The target is acylphosphatase from Brockia lithotrophica.

Target sequence: MKRLFLRIVGRVQGVGYRAFVLREATRRGITGWVRNEPDGSVTAEVQGDDRSLSDLLLALKEGPPAARVDDLVIEERPVIPEEKSFRIAYR

Starting nanobody, numbered sequentially along the chain: QVQLVESGGGLVQPGGSLRLSCVASGFTVSSYTMNWFRQAPGKEREFVAGVFSVLGVPYYADSVKGRFTVSRDDAKNTVYLQMNSLKPEDTGVYYCKRPSAYPAGNLWGQGTQVTVSS

Modelled complex:
């Protein structure tokens, strides 16, 4: 069980990226959140087992068809016990 | 001070192989996603391959899948790019990169030239 902070850089807003992250995370039992940032990036925190996280990262690097993911920056975070769902966060 | 230094480039015939090295100083490579990019003459830099910090999972551009292998040696704080079955279109300057959320925070090496020519 690990928790990661992600910053996703590229053409990733206005292309269905957050909905894509929500679907892919939920399908894999990953909990956390995803958010648009004012600078055009997308940020997320994602929590799950190593295999599920690895599979999610590969999917997020690909992105939905309209997206172009230039970089995916990863930082570790402490696990949050009892987190149950994945959500799109508001500004 | 943080830096990346690439090496291992050279002139090679089509079908040949090269192994590039990217040695990091001032930070631990296993704590970051690390990427390889390349730039052909007259073109923009393009993504080639990367390795996620999580489990060291590699990922590749479609144009190099099956031919290139990225790896990481944590003891040497080094990222490698093994390039097999090289083609003339692989010619360019190869850069190692530590991505950042902000362009000014991206860490680039100075690059190493790879030339594939018969």
């Amino acid at each position: 069980m690990k928790r990661l902070f992600l910053r996703i850089v590229g053409r990733v807003q206005g292309v269905g990226y957050r909905a894509f992250v929500l679907r892919e995370a939920t399908r894999r039992g990953i909990t956390g959140w995803v958010r648009n940032e004012p600078d055009g990036s997308v940020t997320a925190e994602v929590q799950g087992d190593d295999r599920s996280l690895s599979d999610l990262l590969l999917a997020l690097k690909e992105g939905p068809p309209a997206a172009r993911v230039d970089d995916l920056v990863i930082e570790e975070r402490p696990v949050i016990p009892e987190e149950k769902s994945f959500r799109i966060a508001y500004r | 001070q943080v830096q990346l230094v690439e090496s291992g480039g050279g002139l090679v015939q089509p079908g040949g192989s090269l192994r590039l090295s990217c040695v990091a100083s001032g930070f631990t490579v296993s704590s970051y996603t690390m990427n390889w990019f390349r730039q052909a003459p007259g073109k923009e830099r393009e993504f080639v391959a990367g390795v996620f910090s999580v489990l060291g999972v590699p990922y590749y551009a479609d144009s190099v899948k099956g031919r290139f292998t990225v790896s990481r040696d944590d003891a040497k704080n080094t990222v490698y790019l093994q390039m097999n079955s090289l083609k003339p279109e692989d010619t360019g300057v190869y850069y190692c990169k530590r991505p950042s959320a902000y362009p000014a925070g991206n860490l680039w090496g100075q690059g190493t030239q790879v030339t594939v020519s018969s």

All structures and outcomes here are computed predictions, not experimental measurements.

## Step 1: position 52

It seems that p.Phe52Met, placed in the starting nanobody, is unfavorable to predicted binding. In CDR2, Phe52 had bridged the target's helix (Leu57, Leu58) and strand (Leu72, Ile74). With methionine, the binder could not be placed reliably, suggesting that a flexible chain fills this hydrophobic patch less well than a ring.

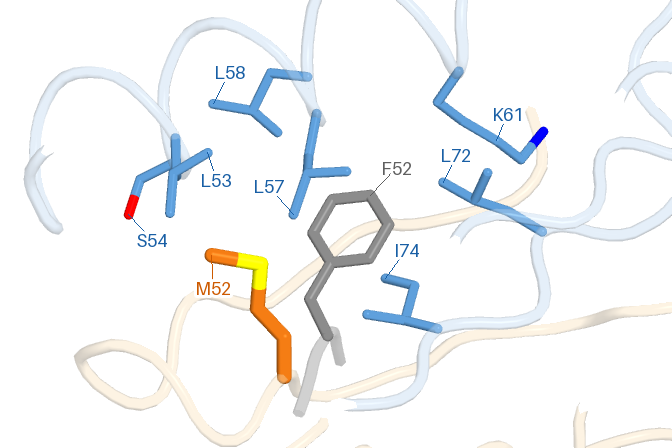
p.Phe52Met near target Leu57, Leu58, Leu72 and Ile74, with the old side chain gray, the new one orange and target residues blue. Only one of the repeated predictions is pictured each time, with dashes for its possible hydrogen bonds; a bond that most other predictions lack is treated as absent in the text.

## Step 2: positions 52 and 59

Checked in silico, p.Phe52Val/p.Tyr59Arg looked like a major downgrade, with no dependable binding arrangement. Valine shortened the binder's reach into the hydrophobic patch, while arginine put a positive charge where CDR2's Tyr59 had leaned on target Lys61. Either could have been responsible.

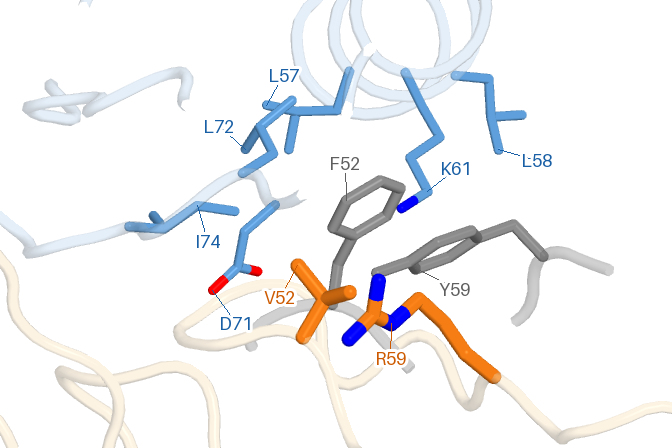
p.Phe52Val/p.Tyr59Arg with target Leu57, Leu58, Lys61 and Leu72.

## Step 3: positions 33 and 55

The prediction for p.Thr33Val/p.Leu55Arg was strongly affinity-reducing. Thr33 in CDR1 had only grazed target Leu72 and Ile74, and Leu55 in CDR2 had rested against target Asp50. Arginine might in principle pair with that aspartate, but the modelled complex was too uncertain to show this or apportion blame.

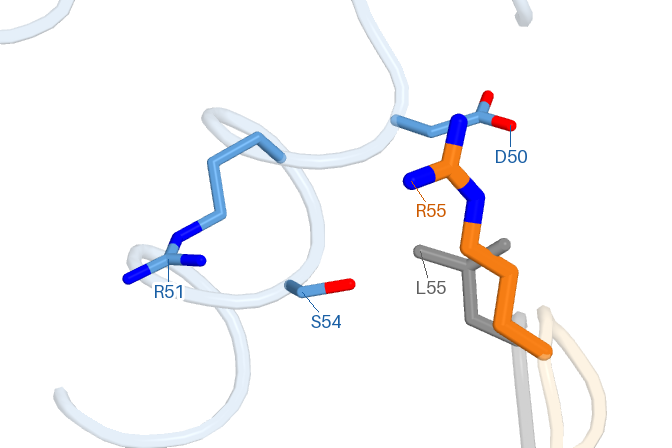
p.Leu55Arg, overlaid on the earlier design's pose, near target Asp50, Arg51 and Ser54.

## Step 4: position 35

Predicted binding strength for p.Asn35Leu was far lower than for the parent sequence. Asn35 in CDR1 had hydrogen-bonded to target Asp71, and the variant found no convincing fit. Leucine cannot make that bond, so it probably left the carboxylate facing a greasy surface.

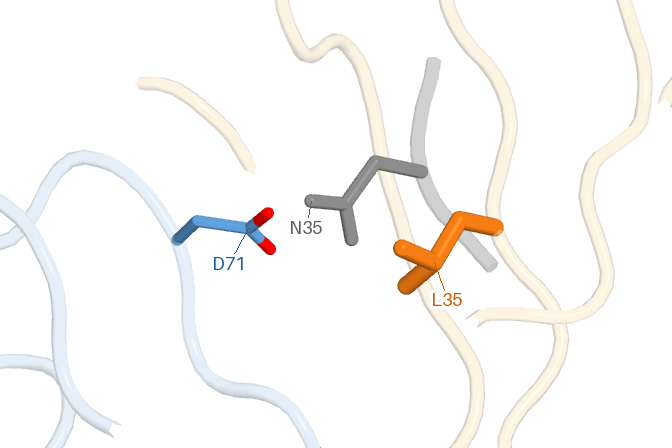
p.Asn35Leu beside target Asp71.

## Step 5: positions 54 and 55

When p.Val54Phe/p.Leu55Glu was evaluated, the computed call was strongly unfavorable. Val54 in CDR2 had nestled against target Leu4 and Leu57, with binder Leu55 against target Asp50. The variant's placement was unresolved. The ring may have been too bulky, or the glutamate may have repelled Asp50.

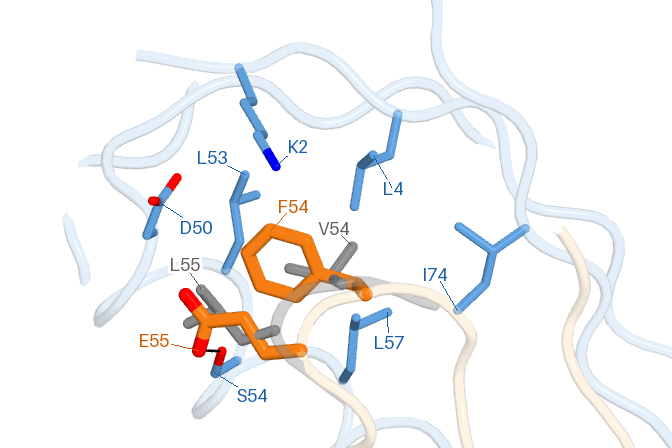
p.Val54Phe/p.Leu55Glu among target Leu4, Asp50 and Leu57.

## Step 6: positions 33 and 58

In the parent sequence, p.Thr33Tyr/p.Pro58Thr appeared very unfavorable to predicted binding, leaving no trustworthy complex. Both original residues were marginal contacts, Thr33 near target Leu72 and Ile74, and CDR2's Pro58 near target Leu58. Crowding by tyrosine or loss of proline's backbone restraint could explain the result.

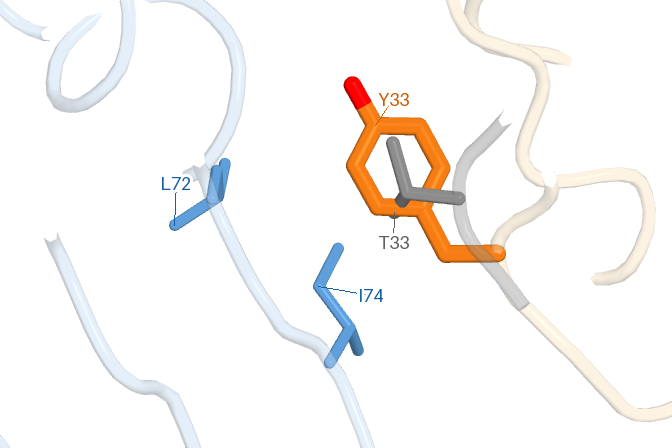
p.Thr33Tyr next to target Leu72 and Ile74.

## Step 7: positions 54 and 55

An in silico check of p.Val54Ile/p.Leu55Phe suggested an upgrade. Ile54 kept valine's contact with target Leu4 and gave up Leu57, but reached Lys2 and Ile74. Phe55 extended from target Asp50 across Lys2, Leu53, Ser54 and Leu57. Broader nonpolar coverage of helix and strands probably helped, though neither mutation was tested alone. This became the parent sequence.

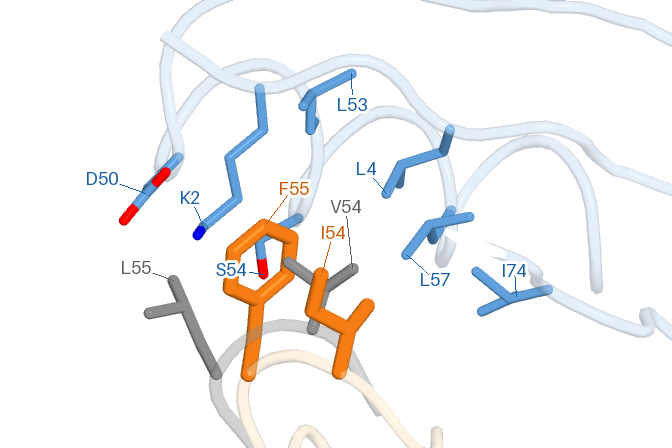
p.Val54Ile/p.Leu55Phe against target Lys2, Leu4, Asp50, Leu53, Leu57 and Ile74.

## Step 8: positions 59 and 101

For p.Tyr59Asp/p.Ala101Glu, the computed annotation was sharply affinity-reducing. Asp59 replaced tyrosine's packing on target Lys61 with a salt bridge and also touched target Leu58. However, Glu101 in CDR3 held no stable contact where alanine had met target Arg7, and binder Phe52 lost target Leu72. The new ion pair evidently did not offset the other changes.

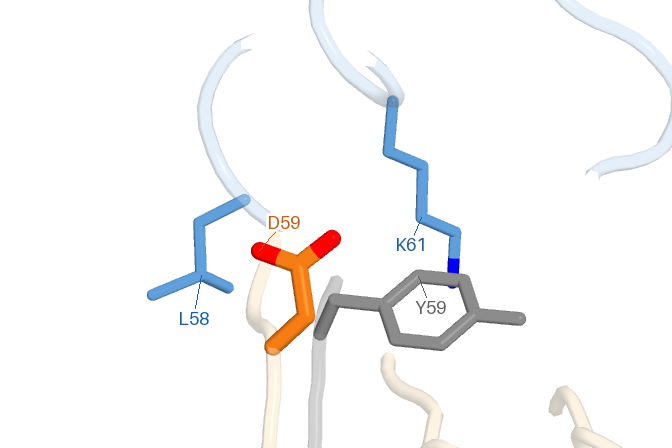
p.Tyr59Asp with target Leu58 and Lys61.

## Step 9: positions 53 and 55

The p.Ser53Thr/p.Phe55Tyr variant was predicted to bind less strongly than the parent sequence. Tyr55 kept phenylalanine's contacts and added a hydrogen bond to target Asp50, while binder Ala101 gained a backbone hydrogen bond to target Arg7. In CDR2, though, Thr53 lost serine's faint contact with target Ile74, and Ile54 also let go of that residue. The lost packing may have outweighed the polar gains.

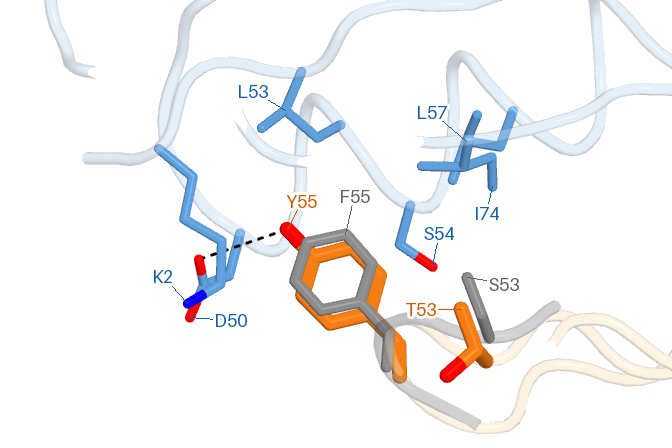
p.Ser53Thr/p.Phe55Tyr with target Asp50, Leu53, Leu57 and Ile74.

## Step 10: positions 52, 55, 97 and 99

Evaluation of p.Phe52Trp/p.Phe55Ala/p.Lys97Arg/p.Pro99Asp gave a very unfavorable prediction, with no credible docking. The mutations enlarged one CDR2 ring and removed the other. In CDR3, they altered Lys97, which had formed a salt bridge with target Asp71, and put a negative charge where Pro99 had rested on that same aspartate. No single cause could be isolated.

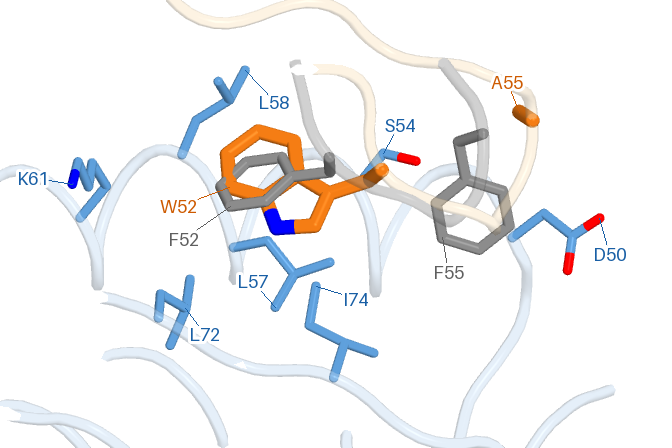
p.Phe52Trp and p.Phe55Ala near target Asp50, Leu57, Leu58 and Ile74.

## Step 11: position 33

Placed in the parent sequence, p.Thr33Asn seemed favorable to predicted binding. Where threonine had merely brushed the target strand, asparagine hydrogen-bonded to Asp71 and the backbone of Leu72. Its amide appeared to suit this strand well enough to offset two losses, binder Lys97's salt bridge to target Asp71 and framework Phe47's contact with target Lys61. The mutation was carried forward.

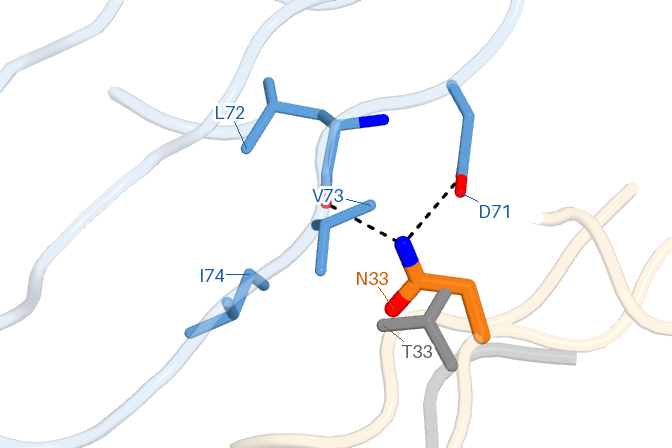
p.Thr33Asn along target Asp71, Leu72, Val73 and Ile74.

## Step 12: position 101

Modelled next, p.Ala101Arg looked like a downgrade. By then, alanine lay only loosely against target Arg7, Val9 and Val73, and arginine just skimmed Val73. In this background, the long charged side chain apparently found nothing to hold.

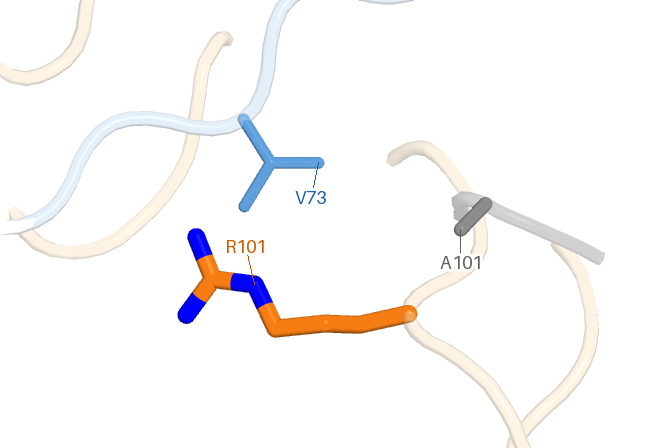
p.Ala101Arg near target Val73, with the old binder overlaid on the new pose.

## Step 13: position 99

The predicted effect of p.Pro99Val was strongly affinity-reducing. Valine sat against target Asp71 as proline had, but binder Phe52 lost a contact it had by then made with target Lys61. The contacts hardly explain so large a drop; proline may have been holding CDR3 in shape.

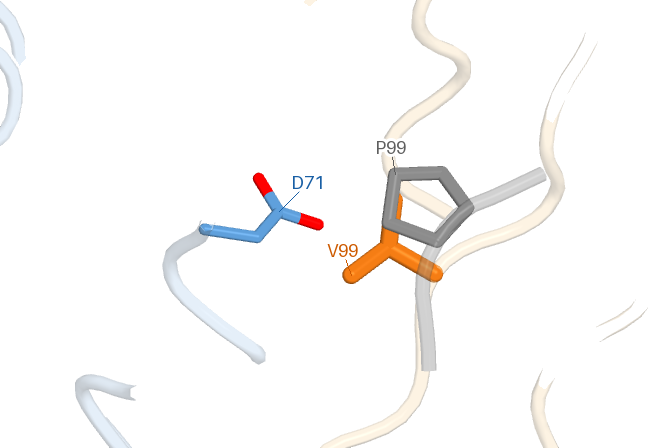
p.Pro99Val against target Asp71.

## Step 14: position 59

Computed binding strength for p.Tyr59Phe fell below that of the parent sequence. Both rings lay against target Lys61, so the contacts gave no explanation. The missing hydroxyl hinted that some polarity is useful beside this lysine.

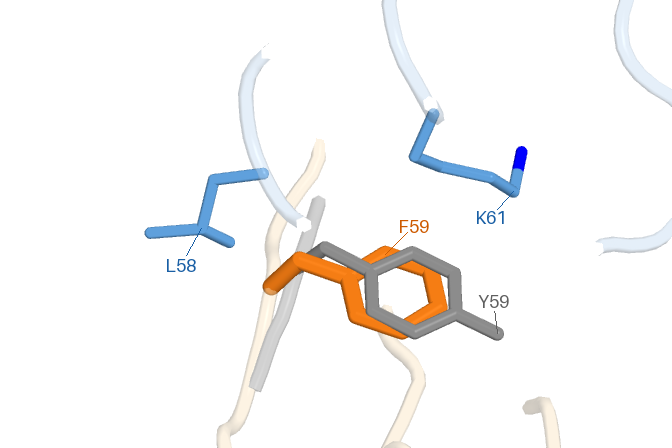
p.Tyr59Phe beside target Leu58 and Lys61.

## Step 15: positions 53, 55, 59 and 101

The combination p.Ser53Ala/p.Phe55Leu/p.Tyr59Asn/p.Ala101Arg was evaluated, and the predicted call was favorable. Ala53, like serine, stayed at the fringe of target Ile74. Leu55 held target Lys2, Asp50 and Leu53 but released Ser54 and Leu57. Asn59 kept the packing on target Lys61 and added a hydrogen bond to it, and Arg101 now lay against target Val73 and Glu75. Elsewhere, binder Phe52, Ile54 and Pro99 lost target Leu58, Ile74 and Asp71, respectively.

Since arginine alone had fared worse in step 12, its fit seemed to depend on the accompanying mutations. None could be credited individually, and all four entered the parent sequence.

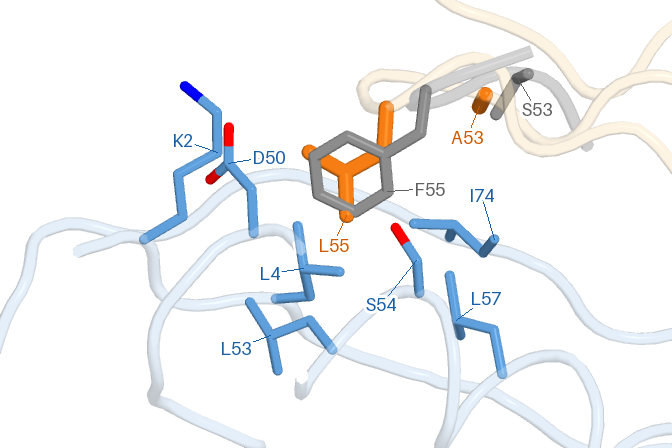
p.Ser53Ala and p.Phe55Leu with target Lys2, Asp50, Leu53 and Ile74.

## Step 16: positions 52 and 101

Adding p.Phe52Trp/p.Arg101Leu appeared highly unfavorable to predicted binding, and the binder's position became uncertain. Tryptophan may have overfilled the space Phe52 occupied among target Leu57, Lys61 and Ile74. Leucine also removed the positive charge that had lain near target Glu75.

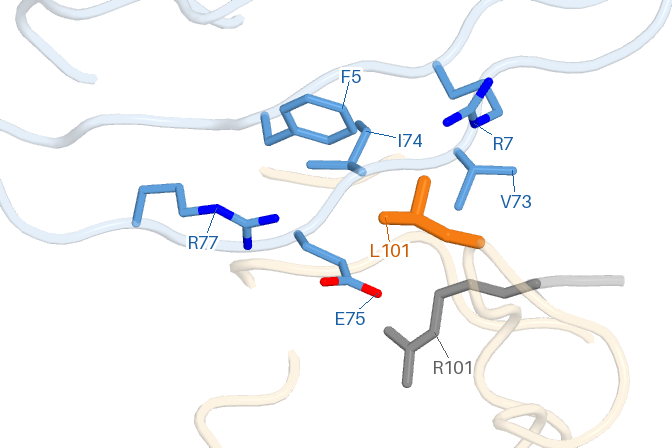
p.Arg101Leu near target Arg7, Val73 and Glu75.

## Step 17: positions 31 and 101

In silico, p.Ser31Asn/p.Arg101Phe came out as a downgrade. Asn31 in CDR1 remained as peripheral to target Ile74 as serine had been. Phe101 left arginine's site on target Val73 and Glu75 for Arg7 and Val9. That shift was the likelier cause, although it was not isolated.

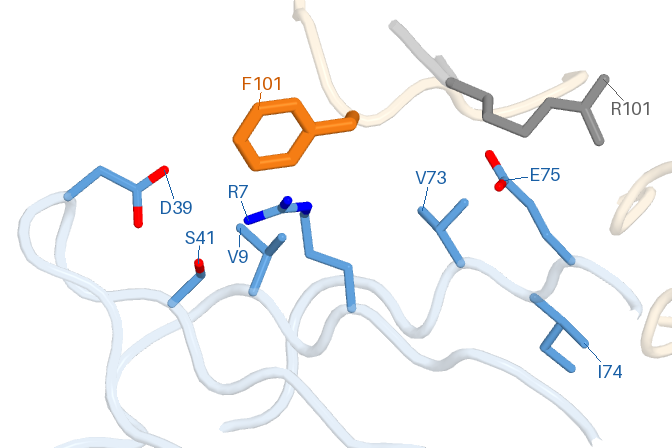
p.Arg101Phe with target Arg7, Val9, Val73 and Glu75.

## Step 18: positions 57 and 58

The computed label for p.Val57Leu/p.Pro58Ile was severely affinity-reducing, with no well-defined complex. Val57 in CDR2 had fitted against Ser54 and Leu58 on the target helix, while Pro58 made only glancing contact with that leucine. Added bulk or a loosened loop could each have disturbed the fit.

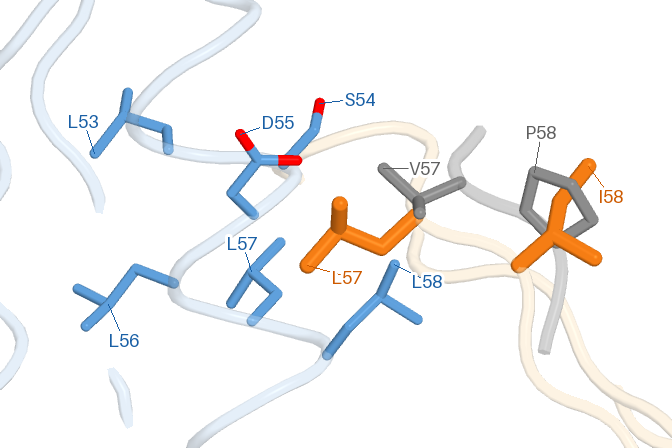
p.Val57Leu/p.Pro58Ile, overlaid on the earlier design's pose, along target Ser54, Leu57 and Leu58.

## Step 19: position 57

Predicted binding for p.Val57Leu alone was far weaker than for the parent sequence, again without a reliable placement. This mutation was therefore enough for a large loss even with Pro58 intact. The site against target Ser54 and Leu58 probably needs valine's compact, beta-branched shape.

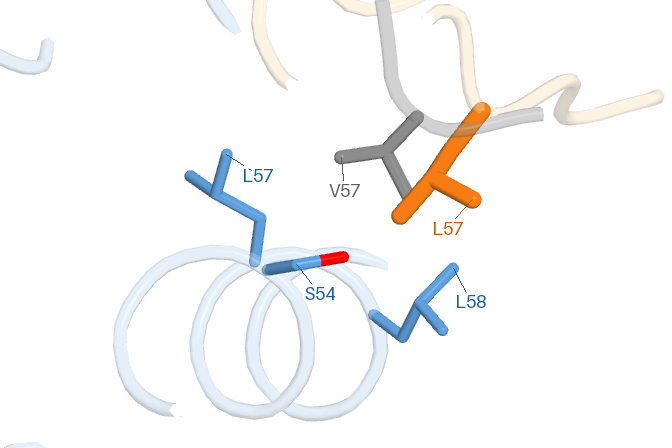
p.Val57Leu facing target Ser54, Leu57 and Leu58.

## The resulting design

The best design was the one from step 15, carrying p.Thr33Asn/p.Ser53Ala/p.Val54Ile/p.Tyr59Asn/p.Ala101Arg, with position 55 back at its original leucine. It was predicted to bind far better than the starting nanobody, through a confidently modelled interface.

Final sequence: QVQLVESGGGLVQPGGSLRLSCVASGFTVSSYNMNWFRQAPGKEREFVAGVFAILGVPNYADSVKGRFTVSRDDAKNTVYLQMNSLKPEDTGVYYCKRPSRYPAGNLWGQGTQVTVSS

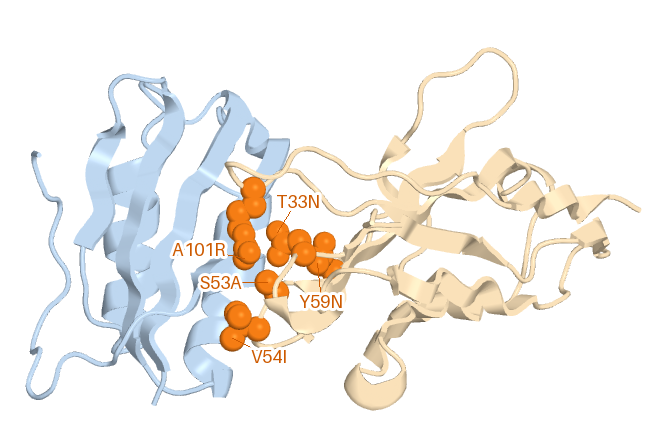
The final complex, with the target pale blue, the binder pale orange and side chains that differ from the start as orange spheres.

## What the predictions favor

The predictions favor a closely fitted, nonpolar CDR2 across the target's helix and neighboring strands. That means Phe52 against target Leu57, Lys61 and Ile74, and compact Val57 against target Ser54 and Leu58. It also means an aliphatic residue such as Ile54 on target Lys2, Leu4 and Glu76, and leucine or phenylalanine at 55 over target Lys2, Asp50 and Leu53.

Around that core, they favor neutral hydrogen-bonding side chains: Asn33 to the backbone of target Leu72, Asn59 to target Lys61, and the original Asn35. Arg101 suited target Val73 and Glu75, but only alongside the other step 15 mutations. Pro99 is worth keeping, possibly for loop shape.

The clearest things to avoid are methionine at 52, leucine at 35 or 57, valine at 99 and phenylalanine at 59, each unfavorable alone. Valine or tryptophan at 52, charged residues at 55 or 59, and replacements for Pro58 also fared badly, though only in combinations. An added hydrogen bond or salt bridge did not by itself guarantee better predicted binding.